User: What chemical problem does a nanobody face at its site on this SMI1/KNR4 family protein from Comamonadaceae?

Target sequence: MDVETLLDSARSSEVFLEETGWMAGVAPEEIERAHSEFSAHFQKWLGTLSEKLGPPLFTRISDQQLAADLYLEATELAAWPHGSGYWVLARGQHDRDTPVFVSFGYREASAV

Starting nanobody: EVQLVESGGGLVQAGGSLRLSCVASGITSSFDFAAWYRQPPGNERDWVATIDDETKFYADSVKGRFTVSRDNAKNTLYLQMNSLEPEDTATYYCWDDEEQIWGQGTLVTVSS

The predicted pose of the binder on its target:
Amino acid sequence: MDVETLLDSARSSEVFLEETGWMAGVAPEEIERAHSEFSAHFQKWLGTLSEKLGPPLFTRISDQQLAADLYLEATELAAWPHGSGYWVLARGQHDRDTPVFVSFGYREASAV
Amino acid sequence: EVQLVESGGGLVQAGGSLRLSCVASGITSSFDFAAWYRQPPGNERDWVATIDDETKFYADSVKGRFTVSRDNAKNTLYLQMNSLEPEDTATYYCWDDEEQIWGQGTLVTVSS
């Protein structure tokens, strides 16, 4: 999927660029290895997206609430402003038994 | 009220130059992480240039022709645009990461 097609798809719904299978019954050290491996996937996608979108804004100390609002459960997060919201690239896991993922989507900024 | 106000746009012949300014009002901004975007008629807003502390980043289409800079004493971000082409015609917006806000835009029209 090229970046233009990804941007069109991600505007309406979150796109899971990479994900594992279910992690139920998987040893904790294997889950940790999956997160390390997916950090590399995150960095690859970050580079690809930054060529089109520019360098991401990263969460600064004053912006910690914004990062939580954009994707609370993300272990790694990158965002780019667009319109009234942000493009968001995230690596995370919703629950211990669920897949580890890298996803891309669009999030409206919360009213503050 | 905190605002970013762009200025310096206008009509210019191909090959010409313009300097855009973005002034923060209502609060002082360092423009430590700040960017220029542009929206060509009928198209999405595209990234143009970013300044991140001492480091400057440019979209491929403007490298060697455009320069982003700032003057903290004047609370101002600049975009120097040289060797302008008709494809540079767009409304140009600044973004300030500290305040998480867009400016209102300044129109640049490059005629052949």

Reply: It has to cover nonpolar surface while accommodating the polar groups around it. The target presents a loop containing P55, P56 and L57, strand residues P81 and Y86, and charges such as R11 and D63. All structures and outcomes here are computed, not measured. Nanobody numbering runs sequentially along the chain, and each variant is compared with the incumbent, the best design so far.

User: Is D97P, in CDR3, predicted to strengthen or weaken binding?

Reply: To weaken it greatly. The binder's D97 only grazes target L57 and R60, yet with proline no reliable complex emerges. Proline restricts the backbone and removes its amide hydrogen, so it may distort CDR3. The starting design stays.

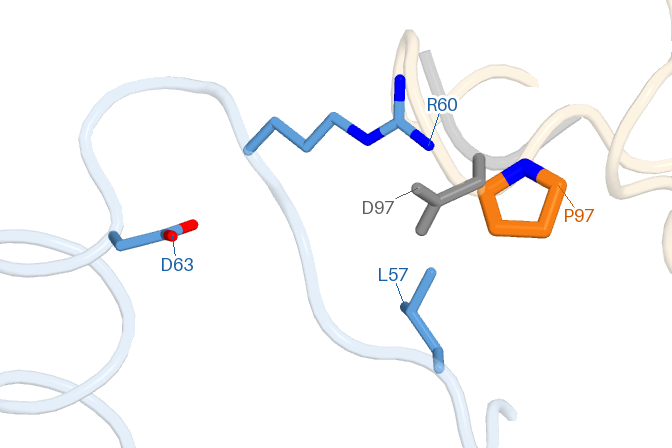
Close-up of D97P near target L57, R60 and D63, with the old side chain gray, the new one orange and target residues blue. Here and below, any dashes link polar atoms that lie close in one sampled model; some don't hold up in repeat predictions, and the text doesn't count them.

User: Would F33D, T50Y and F57I together hurt the binder's grip?

Reply: Yes, the predicted loss is large, and the binding arrangement becomes uncertain. In the incumbent, F33 of CDR1 rests against target L57, while T50 and F57 of CDR2 meet target P55. Putting a charge beside leucine and reshaping the proline's partners could each do harm, but their effects cannot be separated.

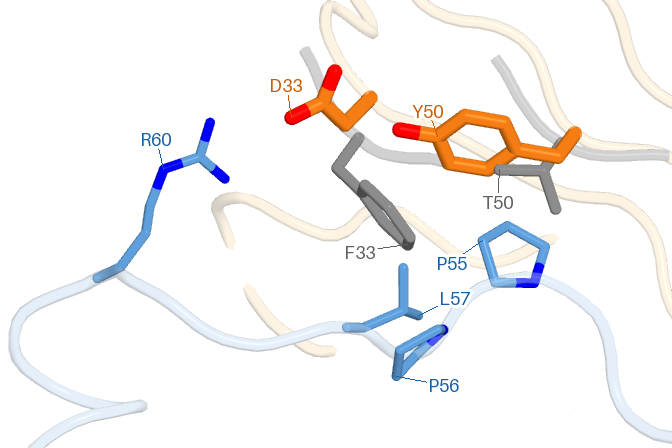
Close-up of F33D and T50Y with target P55, P56, L57 and R60.

User: Which way does predicted binding move with W95V?

Reply: Sharply downward. The binder's W95, in CDR3, lies against target P81 and Y86, and the valine variant has no dependable placement. Valine is also nonpolar but much smaller, which suggests that this strand surface needs the breadth of tryptophan's rings.

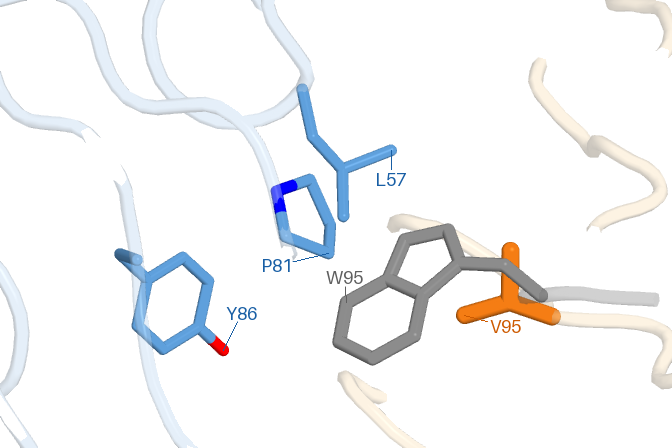
Close-up of W95V with target L57, P81 and Y86.

User: Does the variant with D32W and D97L bind less well than the incumbent?

Reply: No, it is predicted to bind better and becomes the incumbent. Binder D32, in CDR1, only brushes target R60, and W32 finds no lasting partner. L97, however, settles against target L57, which aspartate hardly reached. Leucine meeting leucine is a plausible source of the gain, though this variant cannot apportion the credit.

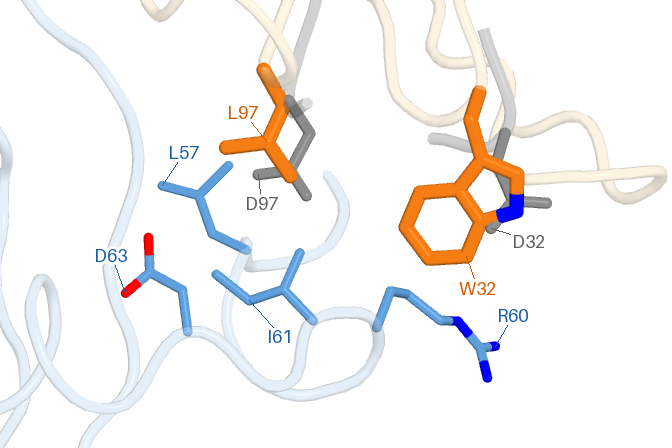
Close-up of D97L and D32W with target L57, R60, I61 and D63.

User: Should W32L, T50L and F57Y together strengthen or weaken binding?

Reply: They are predicted to weaken it severely, leaving no trustworthy complex. Binder W32 has no consistent contact to lose, whereas T50 and F57 both touch target P55. A longer side chain or an added hydroxyl might disturb that fit, but no single substitution can be blamed.

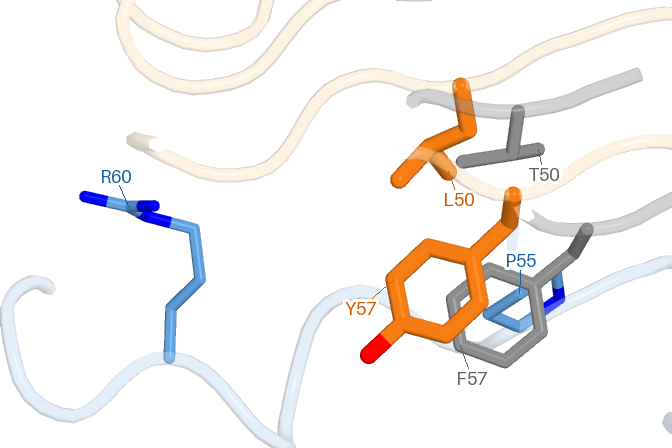
Close-up of F57Y and T50L with target P55 and R60.

User: Would D52F with L97D loosen the binder's hold?

Reply: Yes, greatly, according to the prediction, which cannot place this variant with confidence. L97D gives up the nonpolar contact with target L57, and D52F adds a ring at a CDR2 position that was not engaging the target. The starting design tolerates D97, so that reversal alone may not explain the collapse.

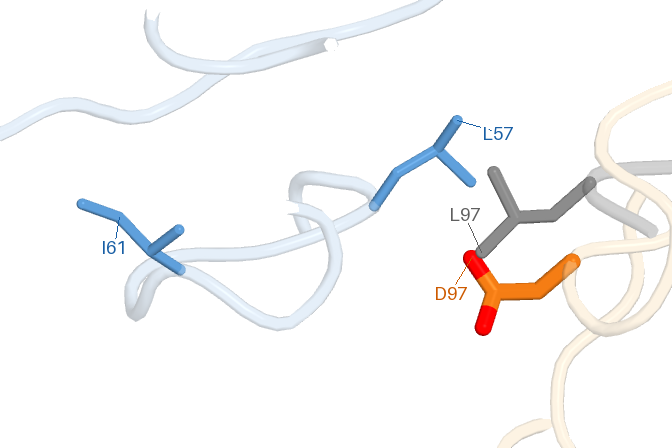
Close-up of L97D with target L57 and I61.

User: Where does binding go with F33L, F57Y and Q100I?

Reply: Far downward in the prediction, with no clear docking arrangement. In the incumbent, F33 covers target P56 and L57, the binder's F57 touches P55, and Q100 in CDR3 hydrogen bonds to target Y86. Leucine offers less surface than phenylalanine and isoleucine cannot make that hydrogen bond, but any of these substitutions could contribute.

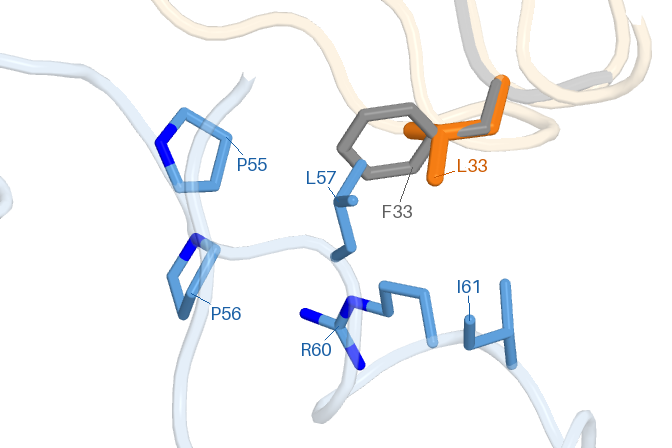
Close-up of F33L, with the variant laid onto the earlier design's pose, near target P55, P56, L57, R60 and I61.

User: Is the F33W variant a poorer binder than the incumbent?

Reply: No, its predicted binding is better, and W33 is carried forward. Tryptophan meets the same target residues as phenylalanine, P56 and L57. The gain belongs to this substitution alone, and probably comes from a larger ring system covering that stretch of loop more fully.

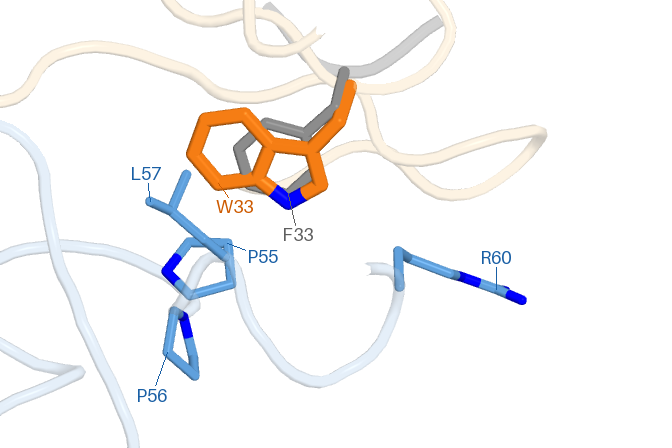
Close-up of F33W with target P55, P56, L57 and R60.

User: Are W32D and L97F together expected to strengthen or weaken binding?

Reply: To weaken it drastically, with no convincing complex. Binder W32 makes no persistent contact, while L97 sits against target L57. Phenylalanine keeps the nonpolar character but is wider and more rigid, so a poor fit there is possible, although the substitutions come as a pair.

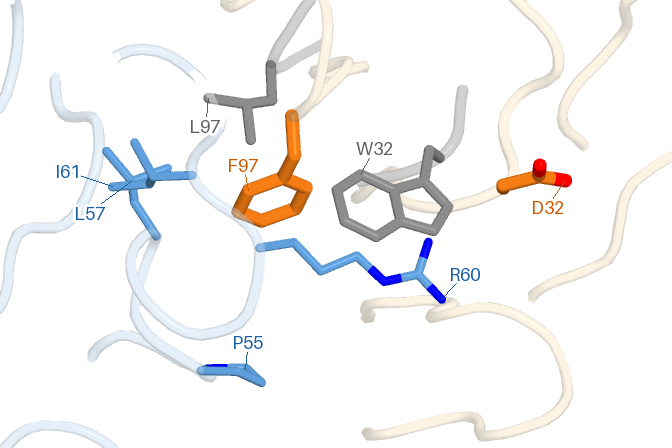
Close-up of L97F and W32D with target P55, L57, R60 and I61.

User: Would T50I hurt the grip?

Reply: Yes, predicted binding is weaker, so T50 stays. Isoleucine still touches target P55. Elsewhere, binder Q100 gains contact with target L66, while the framework's W102 loses contact with target H82. Exchanging threonine's hydroxyl for a bulkier hydrocarbon group may shift how the whole nanobody sits.

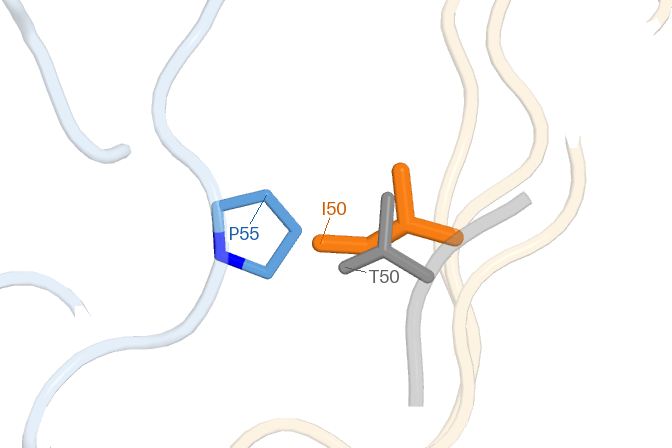
Close-up of T50I with target P55.

User: Which direction does binding take with W32D alone?

Reply: Neither; the prediction is about flat, and the incumbent keeps W32. Neither side chain holds a regular contact with the target. This suggests that D97L supplied the earlier gain alongside D32W, and that L97F caused the loss when paired with W32D.

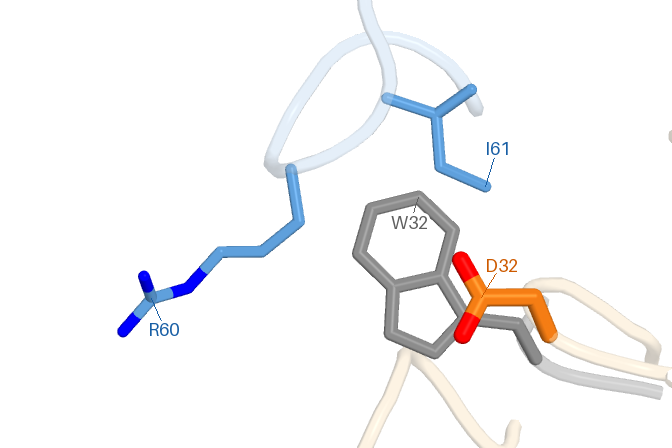
Close-up of W32D with target R60 and I61.

User: Does W32D combined with T50Y bind less well than the incumbent?

Reply: Yes, much less well in the prediction, and its placement is unresolved. Since W32D alone changes little in this same design, T50Y is the likely cause. The binder's small threonine fits against target P55, where a tyrosine ring may have no room.

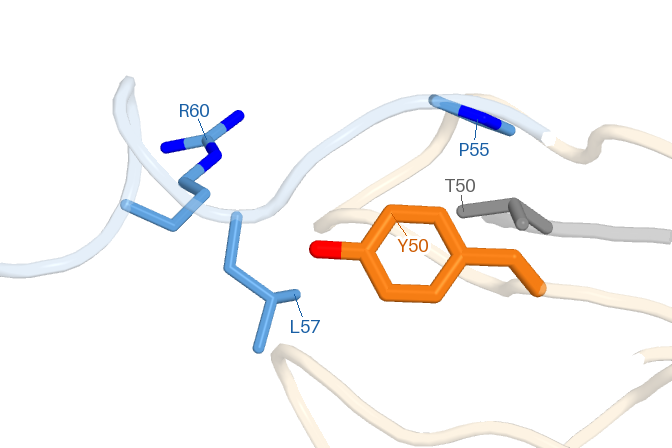
Close-up of T50Y with target P55, L57 and R60.

User: Are D52V, K56P and Q100R together predicted to strengthen or weaken binding?

Reply: To strengthen it, and all three enter the incumbent. At binder position 100, glutamine's hydrogen bond to target Y86 gives way to an arginine salt bridge with target D63 and contact with the helix residue L66. Arginine suits such a spot, having a charged tip on a long hydrocarbon stem. In CDR2, V52 just brushes target P55, which D52 did not reliably reach, and neither lysine nor proline at binder position 56 engages the target. R100 offers the clearest explanation, but no variant isolates it.

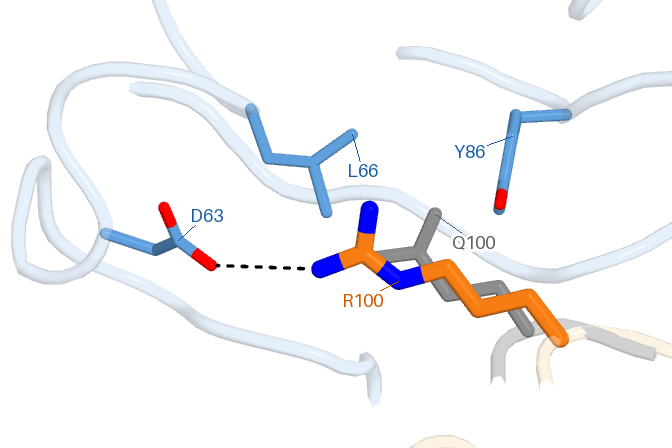
Close-up of Q100R with target D63, L66 and Y86.

User: Would W33P with R100Y weaken the hold?

Reply: Yes, the computed loss is large, and no credible complex remains. In this incumbent, W33 touches target P56, L57 and P81 and hydrogen bonds to the backbone of P56. Proline has neither that reach nor a hydrogen bond donor. Tyrosine, meanwhile, cannot replace R100's salt bridge with target D63. Either loss could matter.

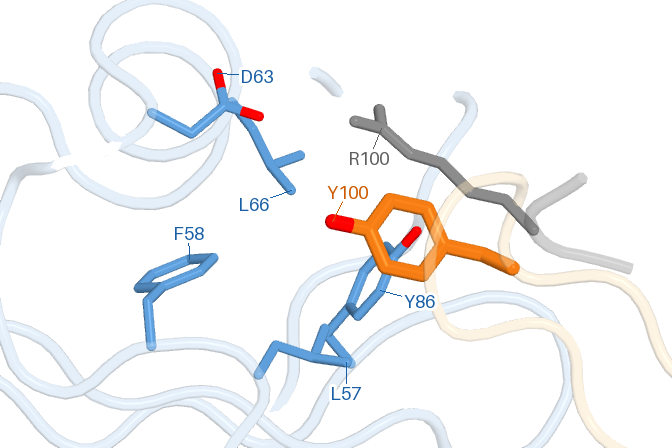
Close-up of R100Y, with the variant laid onto the earlier design's pose, near target L57, F58, D63, L66 and Y86.

User: Which way does binding move with W32D in the current incumbent?

Reply: It is predicted to stay about level, so the incumbent stands. Binder position 32 lacks a stable target partner with either residue. The binder's V52 now rests more fully against target P55, without an evident benefit.

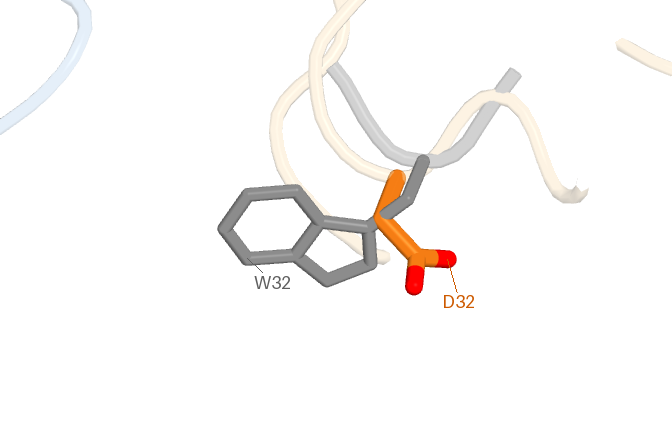
Close-up of W32D, with no target residue close enough to be drawn.

User: Does S30N with W32D bind less well than the incumbent?

Reply: No, it is expected to bind about as well, and neither substitution is kept. Both binder positions lie in CDR1, and neither maintains contact with the target before or after, which probably explains their tolerance.

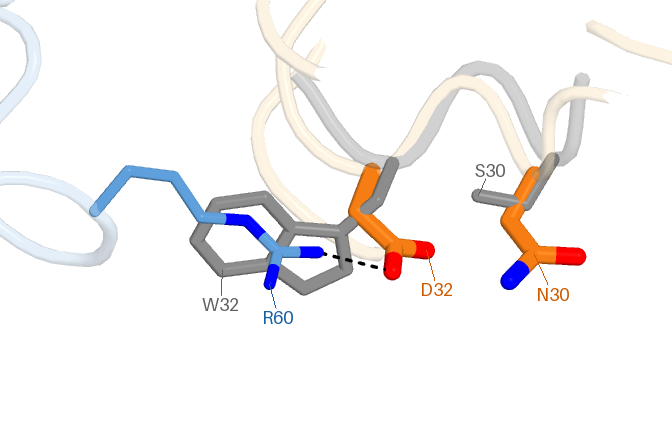
Close-up of W32D and S30N with target R60.

User: Which design comes out best overall?

Reply: The one carrying D32W, F33W, D52V, K56P, D97L and Q100R. It is predicted to bind far better than the starting nanobody, and its interface is modelled with confidence.

Final nanobody: EVQLVESGGGLVQAGGSLRLSCVASGITSSFWWAAWYRQPPGNERDWVATIVDETPFYADSVKGRFTVSRDNAKNTLYLQMNSLEPEDTATYYCWDLEERIWGQGTLVTVSS

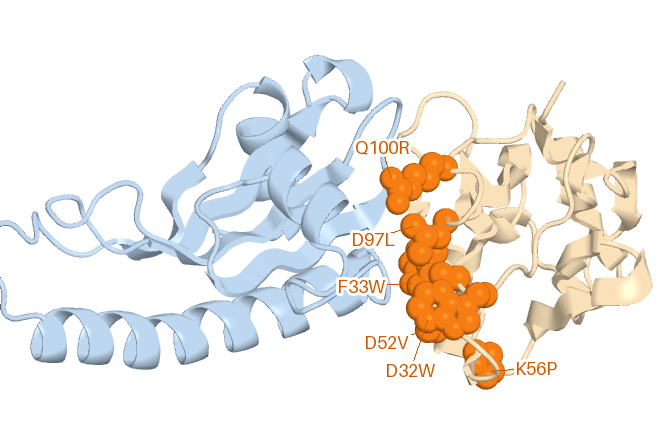
The whole final complex, with the target pale blue, the binder pale orange and side chains that differ from the start shown as orange spheres.

User: What does this target want from a binder?

Reply: The predictions favor closely fitted nonpolar side chains over its loop and strands. Binder position 33 does best with tryptophan against target P56 and L57, and position 95 needs tryptophan's breadth across L57, P81 and Y86. Leucine suits binder position 97 beside target L57. At target P55, the favored pairing is a small threonine at binder position 50 with phenylalanine at 57, though the latter is never varied alone.

Charges complete the modelled interface: binder R100 pairs with target D63, and framework E44 and D46 with target R11 and K52. The framework also lays W47 over target L53, G54 and P55, and Y37 against P81, while W102 touches P81 and H82 and hydrogen bonds to the G83 backbone. None of these framework positions is varied, so their importance is inferred from contacts.

The predictions argue against shrinking binder W95, enlarging T50, or putting proline, and probably phenylalanine, at position 97. Binder positions 30 and 32 appear to offer little, so the preference is for the right size and shape where a side chain meets the target.